# Editing a nanobody against a DUF6176 family protein from Halobacteria

The target is a DUF6176 family protein from Halobacteria, and the binder is a nanobody. Residues are numbered sequentially along each chain as shown.

Target sequence: MVDAILSKRRVDPEKVDQLRDYFDSLDDRQELFERGLDLEEVYTEAAFLQDDGEGPVLYYYIEQSDDFPPELDREDIDDQDLLELSAEHEAVLNEVCLEPARNGDEERNRFETLFFASTIDRRA

Starting nanobody: QVQLVESGGGLVQPGGSLRLSCAASGFLFRSFDMYWVRQAPGKGPEWLSHMFKDKNLTKYTDSVKGRFTISRDNAKNTLYLQMNSLKPDDTAVYYCVAEHIRFVVQDYWGQGTQVTVSS

Backbone model:
């Protein structure tokens, strides 16, 4: 089974170009990034950016195994390029996105999923 | 499947103390950032404290700094919030939140435990 998830994170307006530059850089590293998704039992990841009238928002769409998250320890990963990309991904998102849990943050970040269908075979 | 179950809430007098627990299962507990979040009636969520997965680093919002202490016991897969010097304004539902951040970013919420601070 597949869980389809949409979530959002507010982006620091002064760091939108940094966010765009990072995702642009992934085009040259797409196979490496896809190996990371495979390790996490994620089938699809897509990121979108739009201002919602109050500032820039990163919308993040994920299709994952219904067993997500796997019990995967970073210490057990033996691929150094993958570890470096994972650390870079985490560091960039933490730098450019506003942290959750601020006074004035009135919404949870995850949307209610109403429907999902796909013609692509996603066997677990 | 990720599960978070809060406990330890209840009715307490102003100035009193409570210790909340959050039992976690279905994921590698030590690999997740953990938070305590509260929501009072008619208000948005307030994220109180952050326990980082990779370090012994904690952060607190100003309204609870010095009164509340977040801690974790990785052997028991349990997150704690020690709440001291409680005030009526601390009345809320308290949630445990786990955040996975690697190639995907997901947060998971417990069902919450009610804390009421009243004479």
């Amino acid at each position: 089974m597949v869980d389809a998830i949409l979530s959002k994170r507010r982006v620091d307006p002064e760091k939108v170009d940094q966010l765009r530059d990072y995702f642009d850089s992934l085009d040259d590293r797409q196979e490496l990034f896809e190996r990371g998704l495979d390790l996490e039992e994620v089938y699809t990841e897509a990121a979108f950016l739009q201002d919602d009238g109050e500032g820039p928002v990163l919308y993040y769409y994920i299709e994952q195994s219904d067993d997500f998250p796997p019990e995967l320890d970073r210490e057990d990963i033996d691929d150094q390029d993958l570890l470096e990309l994972s650390a870079e991904h985490e560091a960039v998102l933490n730098e450019v996105c506003l942290e959750p849990a601020r006074n004035g943050d009135e919404e949870r970040n995850r949307f209610e999923t109403l429907f999902f269908a796909s013609t692509i075979d996603r066997r677990a | 499947q990720v599960q978070l179950v809060e406990s330890g809430g209840g009715l307490v007098q102003p100035g009193g103390s409570l210790r909340l627990s959050c039992a976690a299962s279905g994921f590698l507990f030590r690999s997740f950032d953990m938070y305590w979040v509260r929501q009072a009636p008619g208000k948005g969520p307030e994220w109180l404290s952050h326990m980082f997965k990779d370090k012994n680093l904690t952060k607190y919002t100003d309204s609870v700094k010095g009164r509340f202490t977040i801690s974790r016991d990785n052997a028991k897969n349990t997150l704690y919030l020690q709440m001291n010097s409680l005030k009526p304004d601390d009345t809320a539902v308290y949630y445990c939140v786990a955040e996975h951040i690697r190639f995907v970013v997901q947060d998971y919420w417990g069902q919450g435990t009610q804390v009421t601070v009243s004479s």

None of these nanobodies has been made or tested; the structures and the effects on binding are all computed predictions.

## L28->I + S31->D + R102->S + V104->T

The first mutant carries two edits in CDR1 and two in CDR3. In the template, here the starting nanobody, L28 packs on the target's D73 and S31 only brushes L72. R102 forms a salt bridge with the target's E40 but sits close to R74, a like charge. V104 lies against V42, I62 and F68.

The four-edit mutant will presumably show much stronger predicted binding than the template, so all four edits carry forward. D31 now packs on the target's R74, S102 hydrogen-bonds to E40 and S86, and T104 keeps V42 and F68 while adding a hydrogen bond to E45. I28 makes only slight contact with L72. A likely reason is better charge matching near R74, where an arginine leaves and an acid arrives, but the edits came together and none can be credited alone.

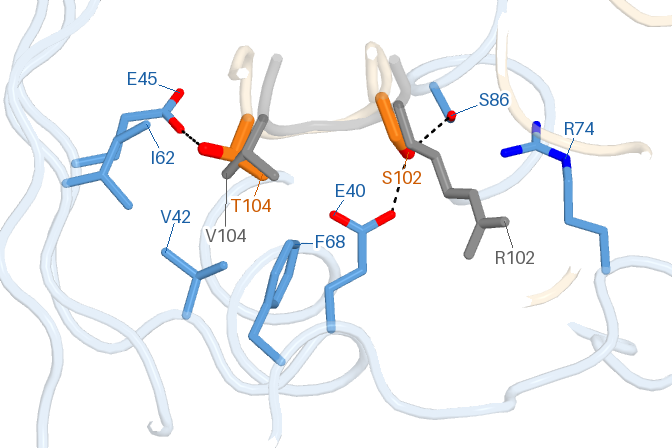
Old side chains are gray, new ones orange and target residues blue: V104->T and R102->S, with the target's E40, V42, E45, I62, F68, R74 and S86. Only one of the repeated predictions is pictured each time, with dashes for its possible hydrogen bonds; some don't hold up in repeat predictions, and the text doesn't count them.

## E99->I

This single edit is at the start of CDR3, where the binder's E99 forms a salt bridge with the target's R9.

In the model, the E99->I form of the binder grips the target less tightly, and the template stays as it was. I99 packs on the target's P100 instead. Around it, F32 loses P69, while H50 and K59 lose the target's own E99. The probable cause is simple: isoleucine has no charge to offer R9.

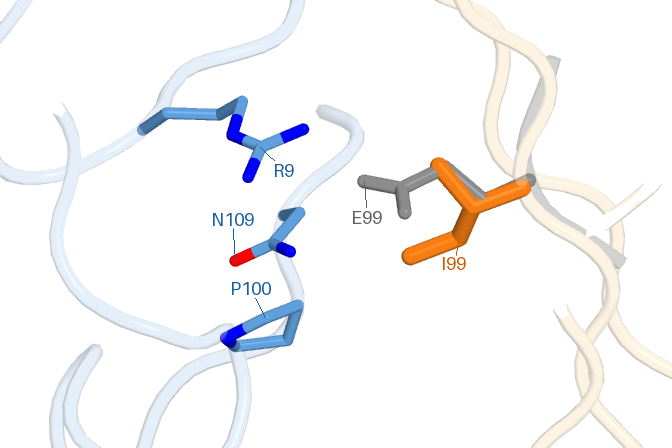
E99->I, with the target's R9, P100 and N109.

## D31->T + K53->W + F103->W + D107->L

This mutant spreads four edits over all three CDRs. In the template, D31 packs on the target's R74, and K53 forms a salt bridge with E90. F103 is buried among F33, G36, L37, L82, L85 and S86, and the backbone of D107 hydrogen-bonds to R110.

Predicted binding outlook: strongly negative. The template is kept. W103 still touches the same six target residues, so contacts at that position do not explain the drop. Elsewhere, W53 packs on R74 and gives up the salt bridge with E90, T31 has only faint contact with D73 and R74, and L107 hardly reaches R110. Losing charged partners may well contribute, though the four effects cannot be separated.

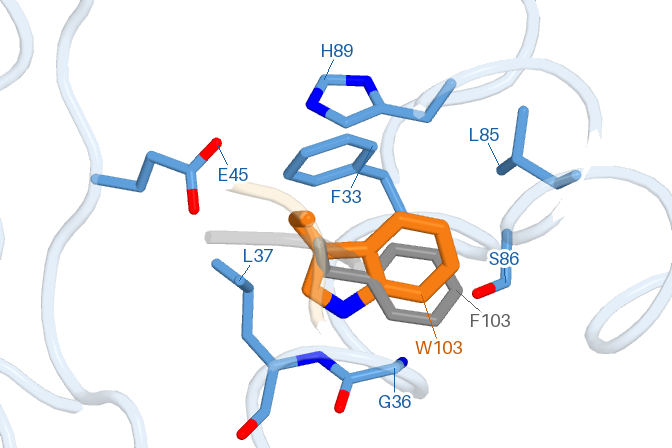
F103->W, with the target's F33, G36, L37, E45, L85, S86 and H89.

## F32->Y + F103->Y + Y108->M

Three aromatic positions change here. F32 packs on the target's P69, F103 fills the pocket around F33 and L82, and Y108 packs on F68 and hydrogen-bonds to Q64.

It would seem, from the prediction, that F32->Y + F103->Y + Y108->M leaves affinity for the target far lower, so the template stands. The model does not settle on a reliable placement, and new contacts cannot be read. One plausible cost is at Y108, since methionine has neither the aromatic ring nor the hydroxyl, but the mutant does not isolate it.

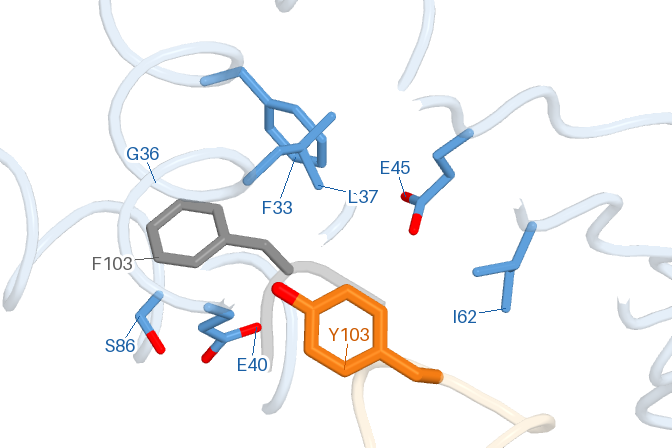
F103->Y, laid onto the earlier design's pose, with the target's F33, G36, L37, E40, E45, I62 and S86.

## G26->R + I28->F + R30->Y + H100->N

Three of these edits crowd into CDR1 and the fourth is in CDR3. G26 sits at the edge of the target's P69 and I28 at the edge of L72. R30 forms a salt bridge with D73, while H100 hydrogen-bonds to E40 and packs on F68.

Scored together, G26->R + I28->F + R30->Y + H100->N gets this predicted verdict: a large loss. The template does not change. Again the computed complex is too uncertain to show what the new side chains touch. Tyrosine at position 30 cannot replace arginine's charge opposite D73, which may be part of the problem.

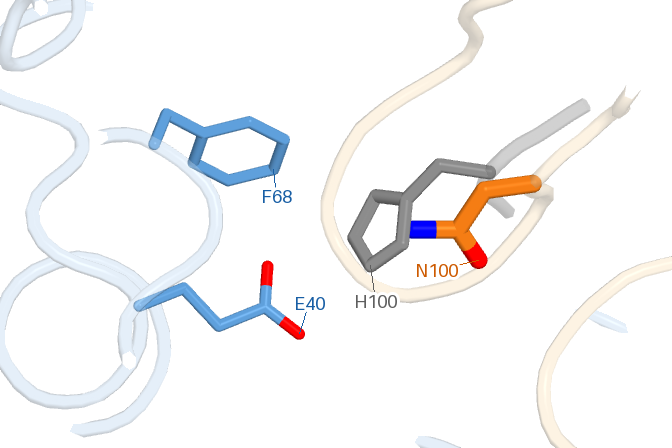
H100->N, with the target's E40 and F68.

## F103->Q

Here position 103 changes alone. The template's F103 packs on the target's F33, G36, L37, L82, L85 and S86.

The F103->Q mutant will presumably show much weaker predicted binding than the template, which therefore remains. Q103 hydrogen-bonds to the backbone of F33 and still packs on F33 and G36, but contact with L37, L82, L85 and S86 is gone. Y35 also loses P100, P45 loses E106 and T104 loses V42. A polar side chain is probably a poor substitute for an aromatic ring in such a greasy pocket.

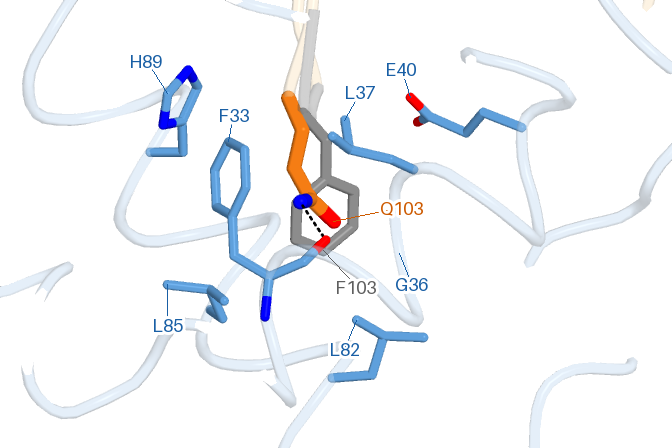
F103->Q, with the target's F33, G36, L37, E40, L82, L85 and H89.

## I28->V + T104->M + V105->A

One CDR1 edit joins two neighbors in CDR3. I28 makes slight contact with the target's L72. T104 packs on V42 and F68 and hydrogen-bonds to E45. V105 packs on R9 and Y60, and its backbone hydrogen-bonds to S7.

By prediction, the I28->V + T104->M + V105->A form of the binder grips the target far less tightly, and the template holds its place. No dependable pose emerges for the mutant. Methionine cannot keep threonine's hydrogen bond to E45, and alanine offers less surface than valine; either could matter, but the result does not separate them.

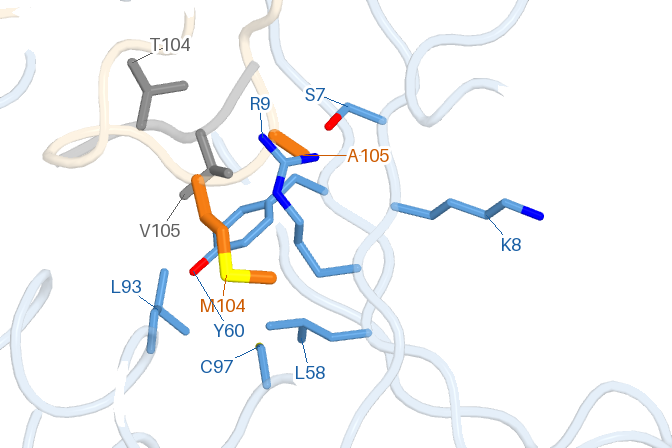
T104->M and V105->A, laid onto the earlier design's pose, with the target's S7, K8, R9, L58, Y60, L93 and C97.

## D31->E

This edit lengthens an acidic side chain by one carbon. D31 packs on the target's R74.

D31->E, predicted binding outlook: neutral. The template continues with D31. E31 still packs on R74 and adds a hydrogen bond to that residue's backbone, but it also comes close to D73, a like charge. The new bond and the new repulsion may roughly cancel.

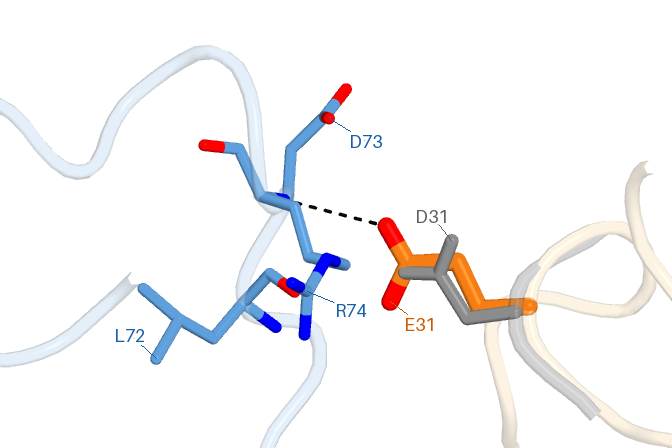
D31->E, with the target's L72, D73 and R74.

## F103->I

Position 103 changes alone again, this time to a hydrophobic residue without a ring. F103 still has its six target neighbors: F33, G36, L37, L82, L85 and S86.

It would seem, on the computed evidence, that F103->I leaves affinity for the target far lower, and the template is retained. I103 keeps F33 and L37, and its backbone hydrogen-bonds to H89, but the rest of the pocket is lost and the whole pose shifts. T104 gains I62, while Y35, P45 and H50 each lose a contact. Hydrophobicity alone is apparently not enough; the larger aromatic side chain seems to be needed to fill the site.

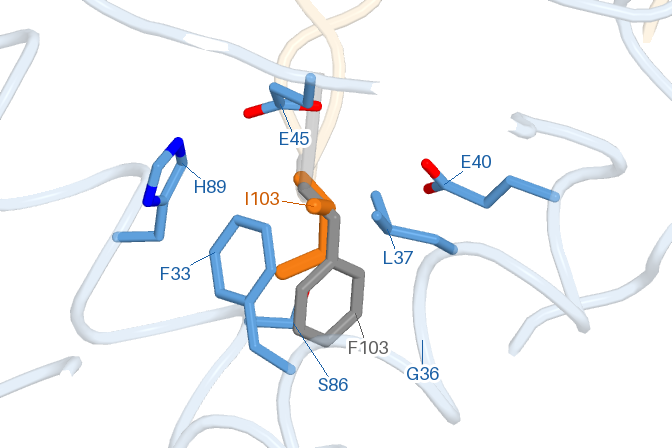
F103->I, with the target's F33, G36, L37, E40, E45, S86 and H89.

## F27->I + D31->Q + D107->T

Two CDR1 edits are paired with one near the end of CDR3. F27 packs on the target's P69, D31 packs on R74, and the backbone of D107 hydrogen-bonds to R110.

Scored as a set, F27->I + D31->Q + D107->T earns a predicted verdict of neutral, and none of the edits is adopted. The pose shifts. I27 has no lasting contact with the target, Q31 packs on R74 and hydrogen-bonds to the backbone of L72 and R74, and T107 packs on A101. I28 gains D73 and W47 gains the target's E99, whereas F32 lets go of P69 and P45 of E106 and E107. These gains and losses may balance out.

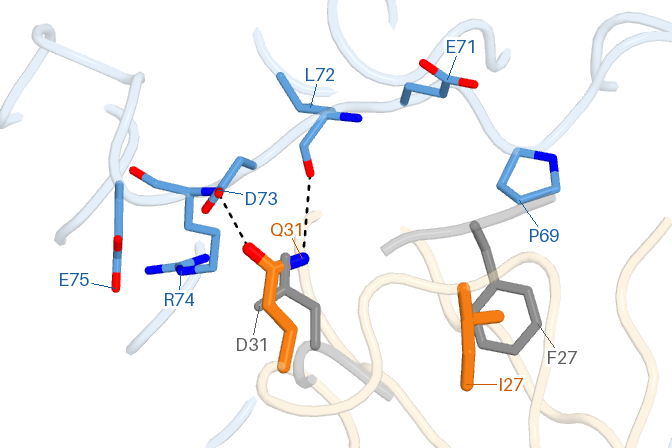
D31->Q and F27->I, with the target's P69, E71, L72, D73, R74 and E75.

## D31->N + S102->L + F103->R + D107->P

Three of these four edits are in CDR3. D31 packs on the target's R74, S102 hydrogen-bonds to E40 and S86, F103 occupies its pocket, and D107 offers R110 a backbone hydrogen bond.

The D31->N + S102->L + F103->R + D107->P mutant will presumably show much weaker predicted binding than the template, which is left unchanged. The modelled complex is not trustworthy enough to assign new contacts. Arginine at 103 would bring a positive charge to a largely nonpolar pocket, a likely source of trouble, although three other edits accompany it.

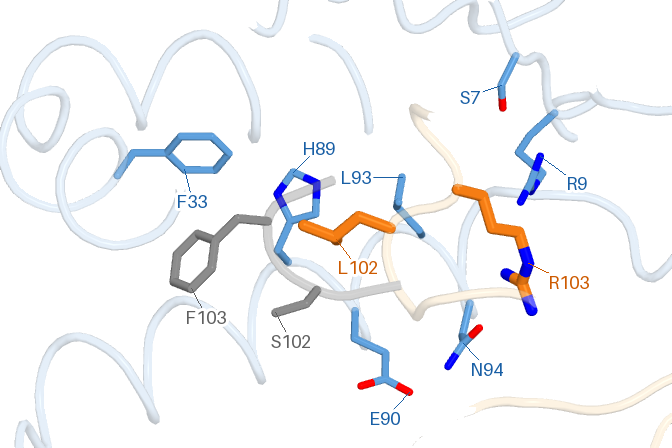
F103->R and S102->L, laid onto the earlier design's pose, with the target's S7, R9, F33, H89, E90, L93 and N94.

## I28->Y

I28, in CDR1, has only marginal contact with the target's L72.

As modelled, the I28->Y form of the binder grips the target just as tightly, and the template keeps I28. Y28 packs on D73 and hydrogen-bonds to it, which looks like an improvement on paper. The contacts do not explain why no gain follows, and they are a reminder that an extra hydrogen bond need not raise predicted affinity.

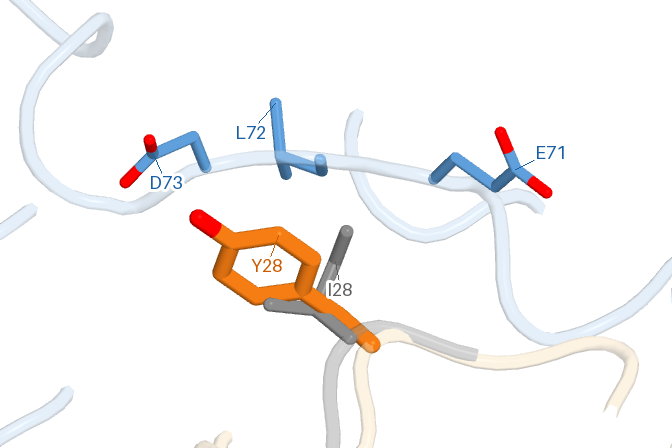
I28->Y, with the target's E71, L72 and D73.

## D107->Y

This edit replaces a small acid near the end of CDR3 with a large aromatic residue. The side chain of D107 has no listed contact; its backbone hydrogen-bonds to the target's R110.

D107->Y, predicted binding outlook: positive. The edit joins the template. Y107 keeps the backbone bond to R110 and also packs on N109. W47 gains N109 too, and the binder's D62 and Y95 hydrogen-bond to the target's N103 and R108, respectively. Some contacts go in exchange: F32 with P69, T104 with V42, and the backbone bond from V105 to S7. The extra surface of the tyrosine is the likely advantage.

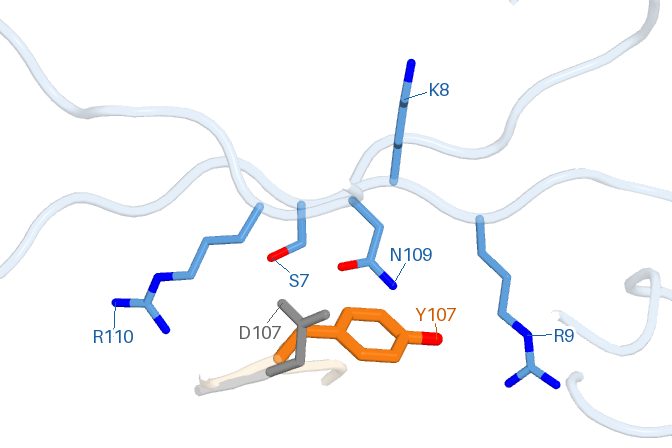
D107->Y, with the target's S7, K8, R9, N109 and R110.

## F52->Y + L57->K + H100->Y

Two CDR2 edits accompany one in CDR3. F52 just grazes the target's E99, L57 has no stable contact, and H100 packs on F68.

It would seem, as far as the model can tell, that F52->Y + L57->K + H100->Y leaves affinity for the target where it was, so the template goes on without them. Y52 hydrogen-bonds to the target's E99, and Y100 hydrogen-bonds to E40 while packing on E40 and F68. K57 still finds no partner, and D62 loses the target's N103. The added contacts would suggest a gain, and nothing in the interface clearly explains its absence.

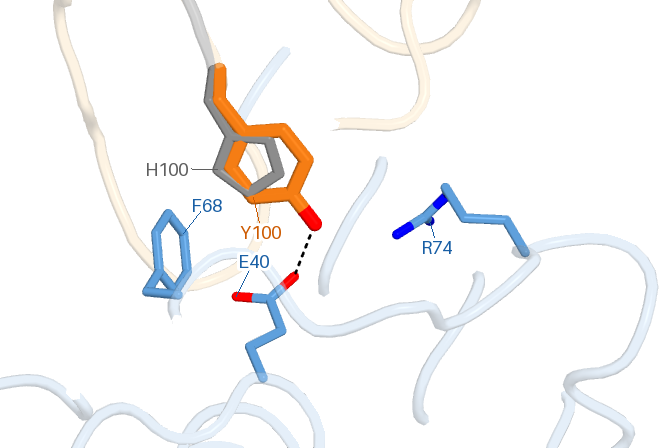
H100->Y, with the target's E40, F68 and R74.

## G26->L + D31->N + V105->T + Y107->Q

This mutant edits two positions in CDR1 and two in CDR3. G26 and D31 have only slight contact with the target's P69 and R74, respectively. V105 packs on Y60. Y107 packs on N109 and hydrogen-bonds to R110 through its backbone.

Scored computationally, G26->L + D31->N + V105->T + Y107->Q draws the verdict of a large loss, and the template is preserved. L26 finds no stable contact, N31 hydrogen-bonds to the backbone of L72, and T105 stays on Y60. Q107 still packs on N109, but the backbone bond to R110 disappears. W47, K59 and T61 also lose target contacts. Replacing the ring at 107 may be costly, though the edit is not isolated.

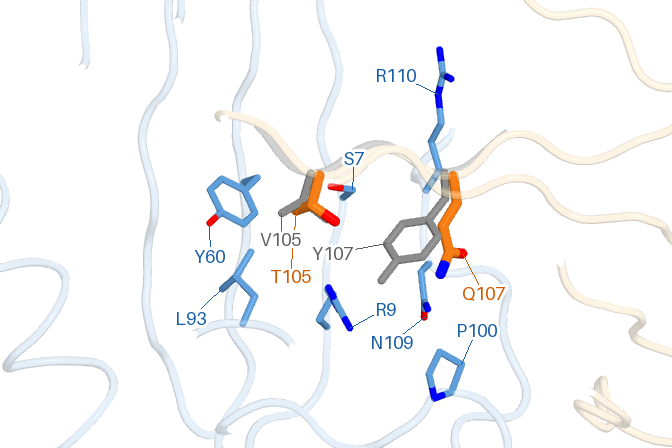
Y107->Q and V105->T, with the target's S7, R9, Y60, L93, P100, N109 and R110.

## F103->G

Glycine replaces F103, removing the side chain altogether. In the current template, F103 packs on the target's F33, G36, L82, L85 and S86.

The F103->G mutant will presumably show much weaker predicted binding than the template, which remains in force. The model gives no pose worth interpreting. With no side chain at 103, the hydrophobic pocket is probably left unfilled.

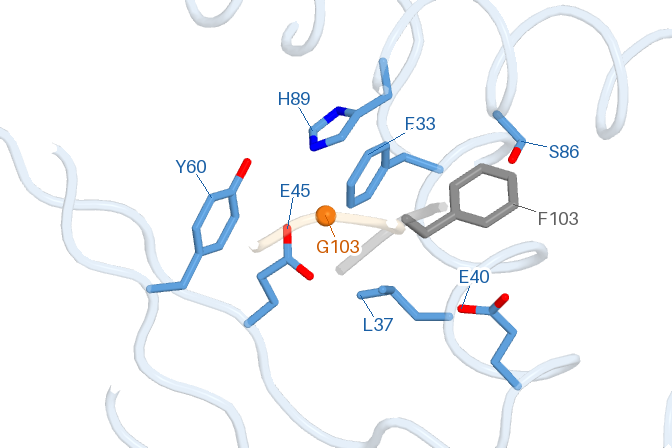
F103->G, laid onto the earlier design's pose, with the target's F33, L37, E40, E45, Y60, S86 and H89.

## F103->Q, with Y107 present

Glutamine returns at position 103, now in a template that contains Y107. The phenylalanine it replaces still packs on the target's F33, G36, L82, L85 and S86.

According to the prediction, this F103->Q form of the binder grips the target far less tightly, and the template keeps its phenylalanine. This time the placement is too uncertain to list contacts for Q103. The inference from the earlier glutamine mutant still fits: a polar side chain suits this pocket badly, and Y107 does not appear to compensate.

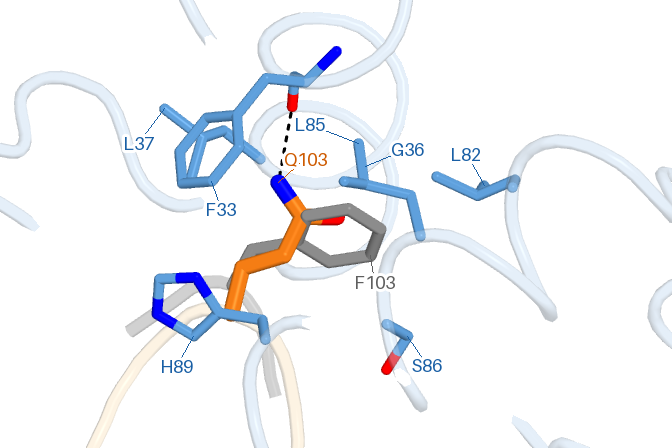
F103->Q, with the target's F33, G36, L37, L82, L85, S86 and H89.

## F32->W + K53->H + H100->Y

This mutant has one edit in each CDR. F32 has no stable contact in the current template. K53 forms a salt bridge with the target's E90 but lies near R74, a like charge. H100 packs on F68.

F32->W + K53->H + H100->Y, predicted binding outlook: positive. All three edits enter the template. W32 packs on F68 and P69, H53 packs on E90 and hydrogen-bonds to it, and Y100 packs on R74 and hydrogen-bonds to E40. T61 and the target's A101 pair backbone to backbone, and the backbone of S102 bonds to H89. Greater aromatic surface over F68 and P69 may help, but the three edits are not separated.

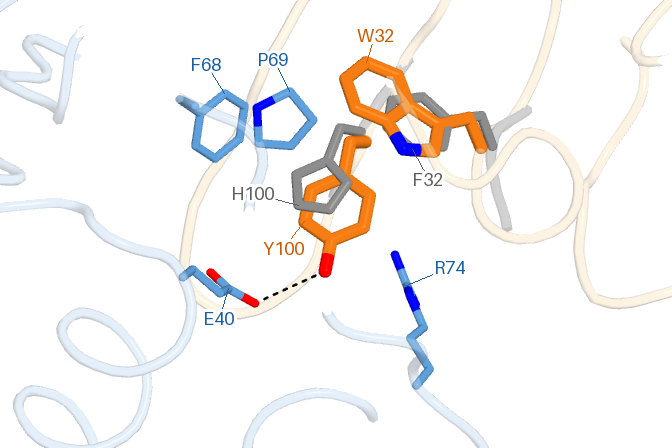
H100->Y and F32->W, with the target's E40, F68, P69 and R74.

## The best design

The last mutant is the best of the series, and its predicted affinity is far higher than that of the starting nanobody. It carries L28->I, S31->D, F32->W, K53->H, H100->Y, R102->S, V104->T and D107->Y.

Final nanobody: QVQLVESGGGLVQPGGSLRLSCAASGFIFRDWDMYWVRQAPGKGPEWLSHMFHDKNLTKYTDSVKGRFTISRDNAKNTLYLQMNSLKPDDTAVYYCVAEYISFTVQYYWGQGTQVTVSS

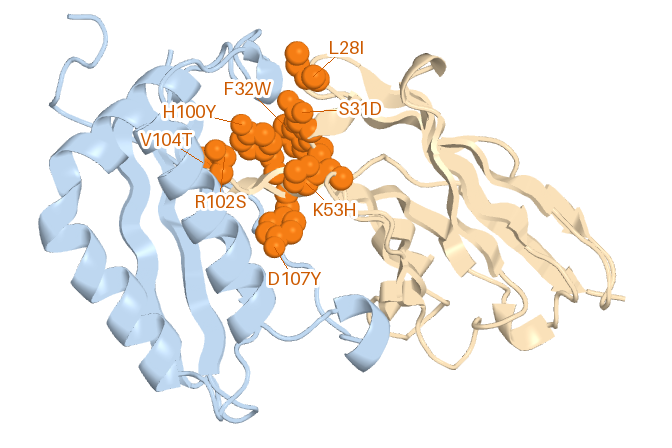
The whole final complex, with the target pale blue, the binder pale orange, and the side chains that differ from the start shown as orange spheres.

## What this target wants from a binder

The predictions favor a phenylalanine at binder position 103 above all. It fills a pocket formed by the target's F33, G36, L37, L82, L85 and S86. Glutamine, isoleucine and glycine each carry a large predicted cost on their own. Tryptophan, tyrosine and arginine also appear only in mutants with much lower predicted affinity, though always with other edits.

Around that anchor, charge and polarity need to match. An acid at binder position 99 suits the target's R9, and losing it alone lowers predicted affinity. The target's E40 and E45 are met in the best design by Y100, S102 and T104, all able to hydrogen-bond. That supports polar side chains here, but these edits were never tested singly. At position 53, a residue that can hold E90 looks sensible, with histidine part of a combination the predictions favor.

At the rim, tyrosine at 107 is the best-supported single improvement, beside the target's N109 and R110. Tryptophan at 32 is promising against F68 and P69, with its own share unproven. Positions 28 and 31 appear more forgiving: I28->Y and D31->E each change the predicted affinity little.

What to avoid, on these predictions, is a polar or undersized side chain at 103, or the loss of the acid at 99. It is also unwise to count new contacts as proof of improvement, since several mutants gain hydrogen bonds without any predicted gain in affinity.